User: Which surface of the type VII secretion protein ESAT-6 does this 91-residue minibinder cover?

Target: MNYDEFNTEYAKVLDKIKSGRCSWSELSGHVTRLRQSTAGITVPVERTQVDHDLAALSQMVDMSRRTNDKEDVWTVTSDAIRKASSQEGTVADRIARIEASINEIANLANRNPDERDALMQSTSTLRILHSSLQSSLRAEEAEAAAAAAAR

Starting binder: SAKKRAEQVAEKIMVAEPAQADFEDWIEKRIEDEDLVEKIEDLLDELQDLLVDYYEDGEFEEEVEDVIEEIKDELDEENLFRFRNYVAAVE

Predicted complex (target, then binder):
């Protein structure tokens, strides 16, 4: 690969990054292969520019990965809240869903320490709902017991 | 069943108030532009009134969505992710 060919391939990789259509793994592979192909570029001014451009591509891929990972974490979190907030099913079914969603968000927080406080704070409404439903369950059980005793 | 309907509406309102308060506390600590915070808090108050009517009567669904989108347009990416959790709790 000569310097002109490098500039052509650089532009292609940059377009793939900007398109948003490639996975992080695909983009990382494209940058690695391009870097390996430049071993024959030894003219000092060209080598300096190639190394700078490859570093810039690597940084863009890393930034894209971090953005996508954060979006996935917050998407999973909002989906867990939406599922737990559903009013379908018995009180016991709903309590179980809320507990599962809280545990899922806690696991995300452990895997994503930079976002831990934000993720744990996001469970606040679920804990309020959980407490309310536990009180409702106890009230339903007390009514059923009272009705049975009255017969 | 009117009793079950009333209980479902009361539960939605019970969740919506602290959900709004939690998001307001978040932006007050993270957004330095006090005029922007005030604008977003005014929109959240409007949204709360619309949500109550929506829960009770099923009305104003489009207006609820419009205010949600207006709030999203004012937020950067970090605060937008947090706002989506609020929306998930109240919808």
């Amino acid at each position: 690969m000569n310097y002109d060919e490098f500039n052509t391939e650089y532009a292609k990789v940059l377009d793939k990054i900007k398109s948003g259509r490639c996975s992080w793994s695909e983009l990382s592979g494209h940058v690695t292969r391009l870097r390996q192909s430049t071993a024959g570029i030894t003219v000092p001014v060209e080598r300096t520019q190639v190394d700078h451009d490859l570093a810039a591509l690597s940084q863009m891929v890393d930034m894209s990965r971090r953005t996508n990972d954060k979006e996935d974490v917050w998407t999973v979190t909002s989906d867990a809240i939406r599922k737990a907030s559903s009013q379908e099913g018995t009180v016991a079914d709903r309590i179980a869903r809320i507990e599962a969603s809280i545990n899922e968000i806690a696991n995300l927080a452990n895997r994503n320490p930079d976002e831990r406080d934000a993720l744990m704070q996001s469970t606040s409404t679920l804990r309020i709902l959980h407490s309310s439903l536990q009180s409702s369950l106890r009230a339903e059980e007390a009514e059923a017991a009272a009705a049975a005793a009255a017969r | 069943s009117a009793k079950k309907r009333a209980e479902q509406v009361a539960e939605k309102i019970m969740v919506a108030e602290p959900a709004q308060a939690d998001f307001e506390d978040w932006i007050e600590k993270r957004i330095e532009d006090e005029d922007l915070v005030e604008k977003i808090e005014d929109l959240l108050d409007e949204l709360q009134d619309l949500l109550v009517d929506y829960y009770e009567d099923g009305e104003f669904e489009e207006e609820v969505e419009d205010v949600i989108e207006e709030i999203k347009d004012e937020l950067d990416e970090e605060n937008l992710f947090r706002f989506r959790n609020y929306v998930a709790a109240v919808e």

Advisor: It covers a mostly helical face. Binder helix 1 meets target Q87, R94 and the stretch from A118 to S132, while helix 4 lies across target K70 to R82, including W74 and I81. All structures and binding effects here are computed, with no experimental measurement behind them. Each mutant is compared with the parent, the best design so far.

User: Binder A89, in helix 4, only grazes target I81, S85 and T125. What does A89Q do?

Advisor: Predicted affinity is about unchanged, so alanine stays. Glutamine rests against target I81 and T125 and hydrogen-bonds to the latter, but binder N85 loses contact with I81, which may offset the gain.

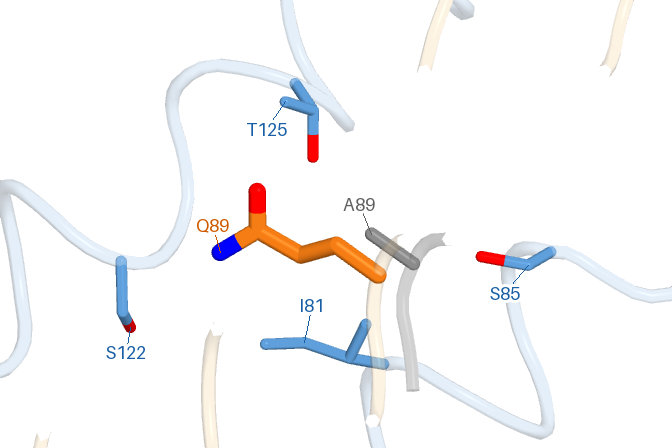
A89Q near target I81, S85 and T125, with the old side chain gray, the new one orange and target residues blue. In every panel, a dashed line is a polar contact in that particular model; only those that persist from model to model count as bonds in the text.

User: In helix 1, binder P18 leans on target I128. How does P18S fare?

Advisor: The calculation favors it, and this mutant becomes the parent. Serine touches and hydrogen-bonds to target T125. Binder D22 also bonds to T125, binder N85 bonds to target S122, and binder M14 reaches target L129. Both the new hydroxyl and the removal of a helix-straining proline may contribute.

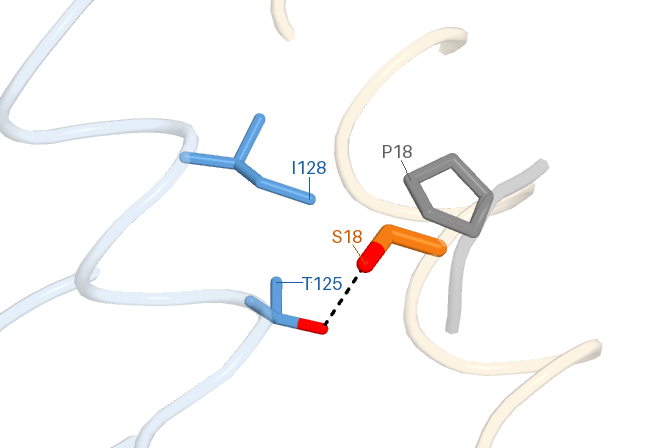
P18S with target T125 and I128.

User: Binder E91, in the terminal loop, forms a salt bridge with target R82. What about E91D?

Advisor: The calculation has no real preference, and glutamate stays. Aspartate makes the same bridge, so either length of acid seems to serve.

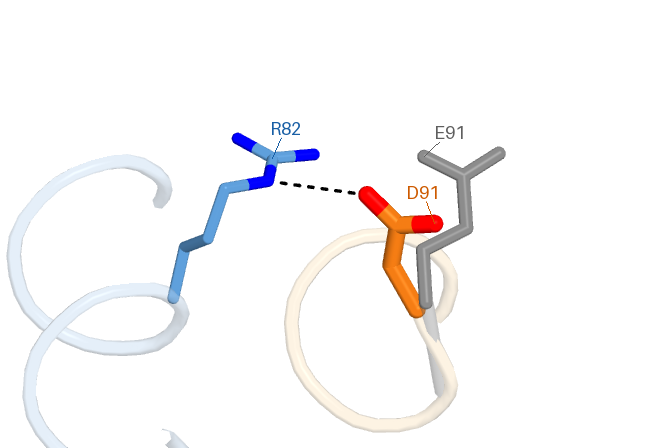
E91D with target R82.

User: And A89S, where the binder's alanine lightly brushes target I81 and S85?

Advisor: Predicted affinity holds level, and the parent is kept. Serine makes the same marginal contacts, its hydroxyl apparently finding no partner on the target.

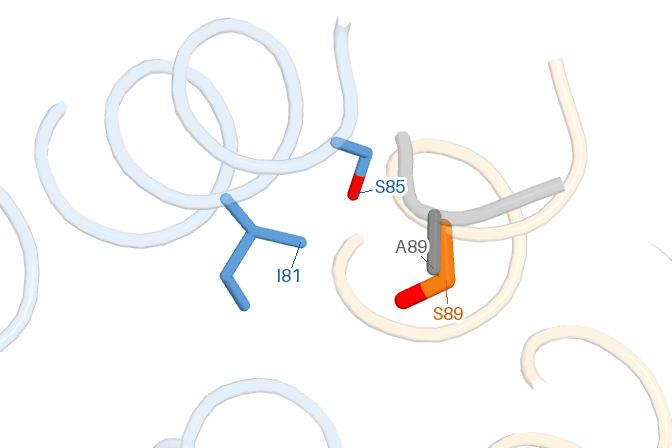
A89S with target I81 and S85.

User: Binder F81, in helix 4, sits against target E71 and W74. What happens with F81Y?

Advisor: It is strongly disfavored by the calculation and is dropped. The mutant cannot be placed reliably on the target, so its contacts are unknown. Perhaps the added hydroxyl is hard to fit or costly to bury.

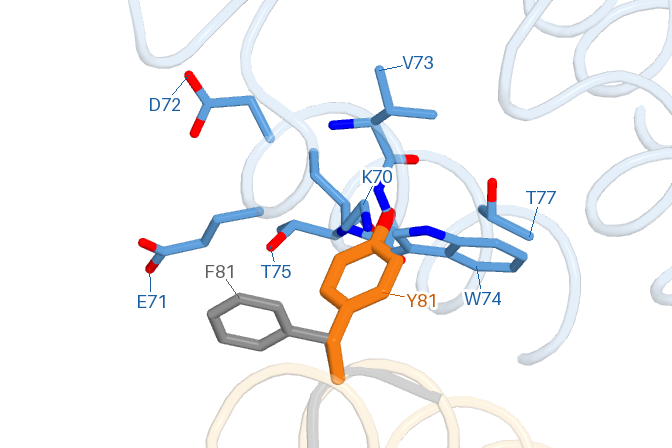
F81Y overlaid on the parent's pose, near target K70, E71 and W74.

User: Binder E78, also in helix 4, just reaches target K70. What does E78S do?

Advisor: Predicted affinity hardly moves, and the swap is not kept. Serine has no persistent target contact, suggesting that this position contributes little.

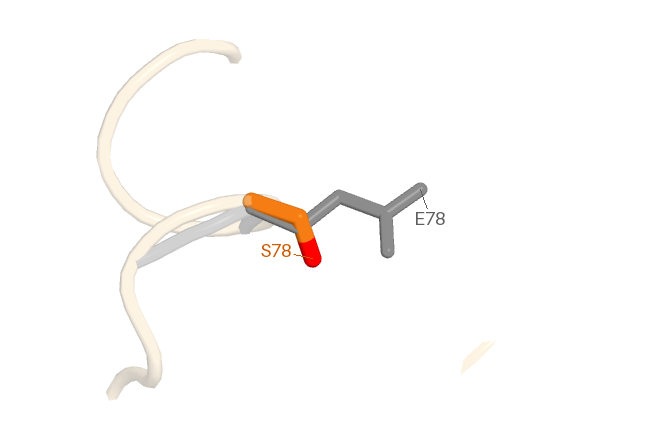
E78S with the parent overlaid on the mutant's pose and no target residue near enough to draw.

User: Binder N85, in helix 4, touches target W74 and I81 and hydrogen-bonds to S122. How about N85L?

Advisor: The swap is neutral in the calculation, so asparagine stays. Leucine contacts target W74, T77, I81 and S122, while binder R82 gains a hydrogen bond to target Q121. These gains may balance the bond that leucine cannot make.

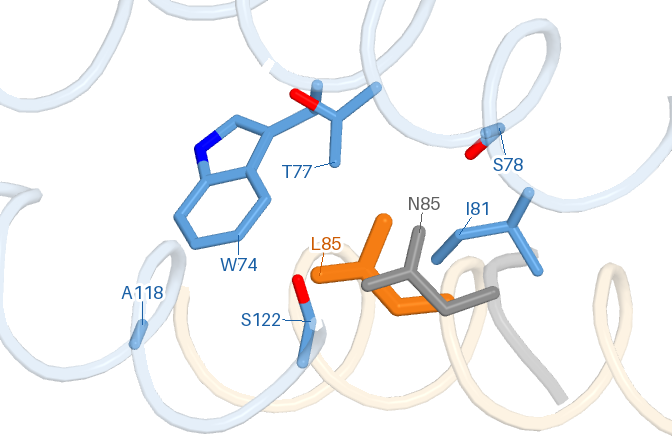
N85L among target W74, T77, I81 and S122.

User: Binder D22, in helix 1, hydrogen-bonds to target S124 and T125. What follows from D22M?

Advisor: Predicted affinity decreases, and aspartate is retained. Methionine lies against target S122, S124 and T125 without those bonds, and binder N85 loses its bond to S122. This hydroxyl-rich patch probably suits a carboxylate better than a nonpolar chain.

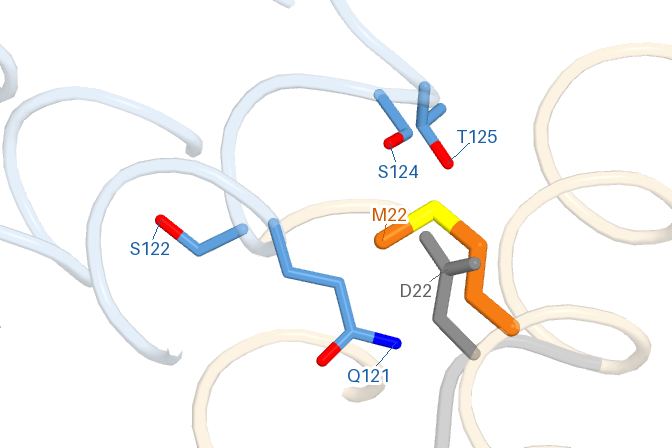
D22M with target Q121, S122, S124 and T125.

User: Binder A19, in helix 1, skims target T125. What about A19Y?

Advisor: The complex is predicted to be about as stable as before, and the parent stands. Tyrosine contacts target I81 and T125. Binder R82 hydrogen-bonds to target S122 and the A118 backbone, and binder R84 forms a salt bridge with target E71. However, binder D22 loses its bonds to target S124 and T125, and binder M14 leaves target L129, so the changes may cancel.

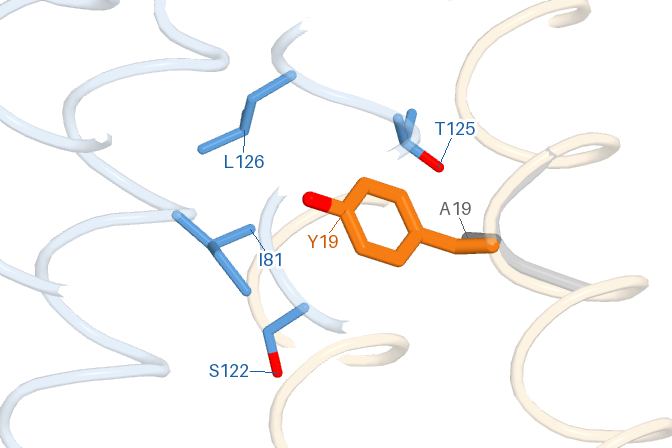
A19Y near target I81, S122 and T125, with the parent overlaid on the mutant's pose.

User: What if binder F81, against target E71 and W74, gets the swap F81M?

Advisor: Predicted affinity decreases sharply, so phenylalanine stays. Methionine touches target K70 and W74 but not E71, and binder N85 gains a hydrogen bond to target S78. In this parent, a flexible chain seems a poor substitute for the flat ring.

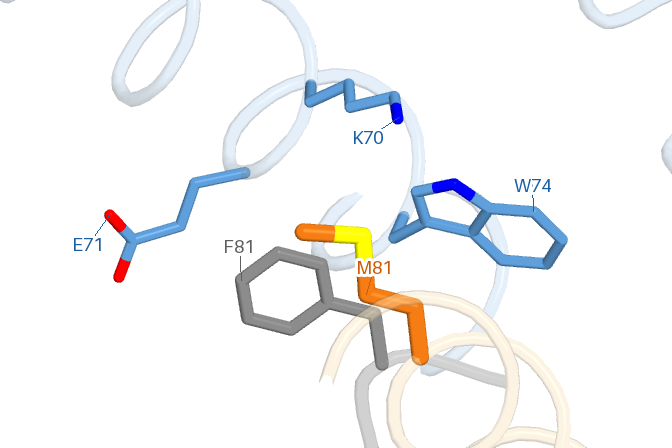
F81M with target K70, E71 and W74.

User: Binder V15, in helix 1, rests on target L129. How does V15L do?

Advisor: It is predicted to destabilize the complex and is discarded. Leucine keeps target L129 and adds T125, so the contacts alone do not explain the result.

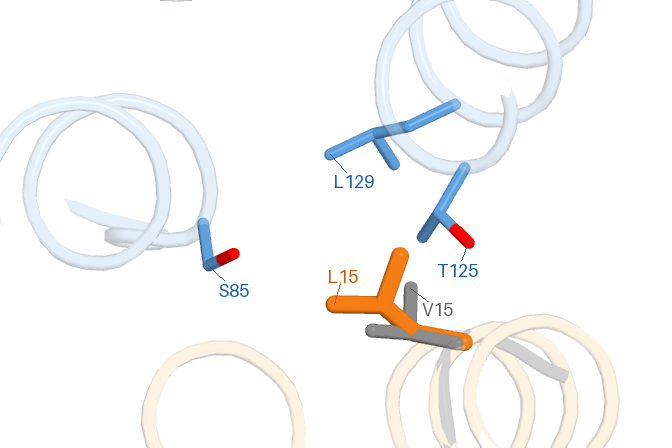
V15L with target S85, T125 and L129.

User: And A19T, at the binder alanine that skims target T125?

Advisor: Predicted affinity is much the same, and alanine remains. A backbone hydrogen bond forms with target T125 while binder D22 loses its bond to target S124, plausibly an even trade.

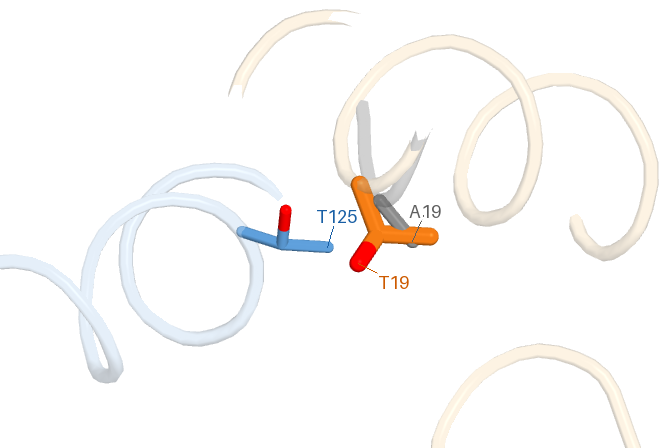
A19T with target T125.

User: What does F81I do to the binder, where the ring meets target E71 and W74?

Advisor: It is predicted to destabilize the complex greatly and is not kept. No dependable bound arrangement emerges. Isoleucine, shorter and branched near the backbone, may fail to cover the surface that the ring does.

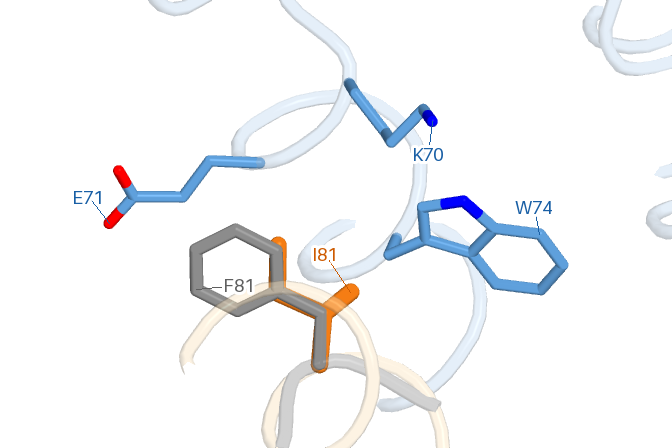
F81I overlaid on the parent's pose, near target K70, E71 and W74.

User: The binder's own R82, in helix 4, lies against target W74. What about R82Y?

Advisor: Predicted affinity increases, making this mutant the parent. Tyrosine contacts target W74, Q121 and S122 and hydrogen-bonds to the S122 backbone. Binder D22 and D25 gain bonds to target Q121, although the bonds from D22 to target T125 and from binder N85 to target S122 disappear. The ring and its hydroxyl probably help by spanning two helical stretches of the target.

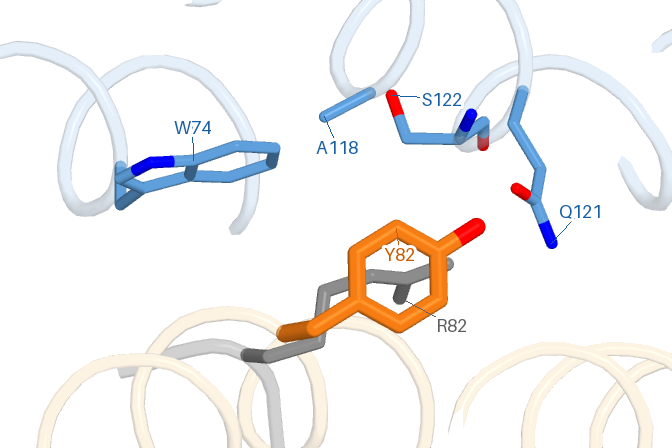
R82Y with target W74, A118, Q121 and S122.

User: In this parent, binder F81 touches target K70, E71 and W74. What does F81M do here?

Advisor: Predicted affinity is essentially unchanged, and phenylalanine stays. Methionine now keeps all those contacts. The parent in which it was so costly differs only by R82Y, so the neighboring tyrosine appears to make this position more tolerant, perhaps by steadying helix 4 over target W74.

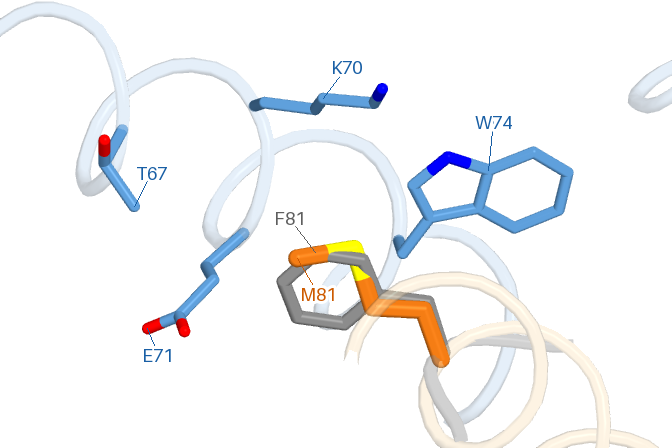
F81M with target T67, K70, E71 and W74.

User: Binder Y82 touches target W74, Q121 and S122 and bonds to the S122 backbone. How does Y82I fare?

Advisor: The calculation disfavors it, and tyrosine is kept. Isoleucine reaches only target W74, and binder D22 shifts a hydrogen bond from target Q121 back to T125. Since arginine also touched only W74, tyrosine's advantage likely lies in reaching Q121 and S122 as well.

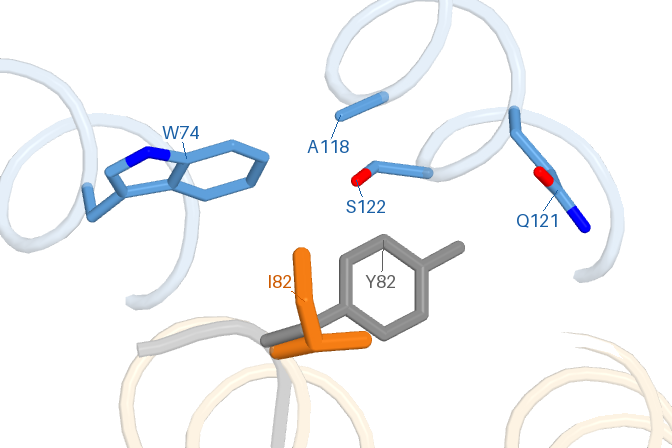
Y82I with target W74, A118, Q121 and S122.

User: Which design is best overall?

Advisor: The one carrying P18S and R82Y, which the calculation strongly favors over the start and whose interface is confidently predicted.

Final binder: SAKKRAEQVAEKIMVAESAQADFEDWIEKRIEDEDLVEKIEDLLDELQDLLVDYYEDGEFEEEVEDVIEEIKDELDEENLFYFRNYVAAVE

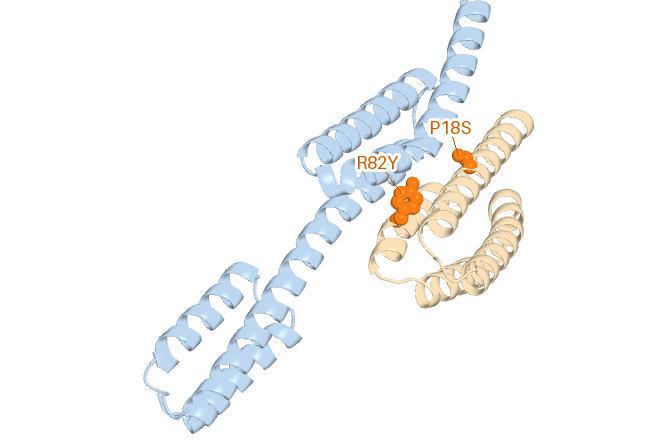
The final complex, with the target pale blue, the binder pale orange and the side chains changed by P18S and R82Y as orange spheres.

User: What does this target want from a binder?

Advisor: On helix 4, the predictions favor adjacent aromatics over target W74: phenylalanine at binder position 81, and tyrosine at 82 reaching the target's S122 backbone. On helix 1, they favor serine at 18 and aspartate at 22, hydrogen-bonding to the polar patch of target Q121, S124 and T125, plus a compact valine at 15 against target L129. Binder Q8, E11 and K12 meet target Q87, E11 pairs with target R94, and binder A88 rests on target I81, though no swap tests these.

The predictions argue against tyrosine or isoleucine at binder position 81, and against methionine there without Y82. They also disfavor leucine at 15, proline at 18, methionine at 22, and arginine or isoleucine at 82. Positions 19, 78, 85, 89 and 91 tolerate the swaps tried without benefit, so added contacts alone do not ensure higher predicted affinity.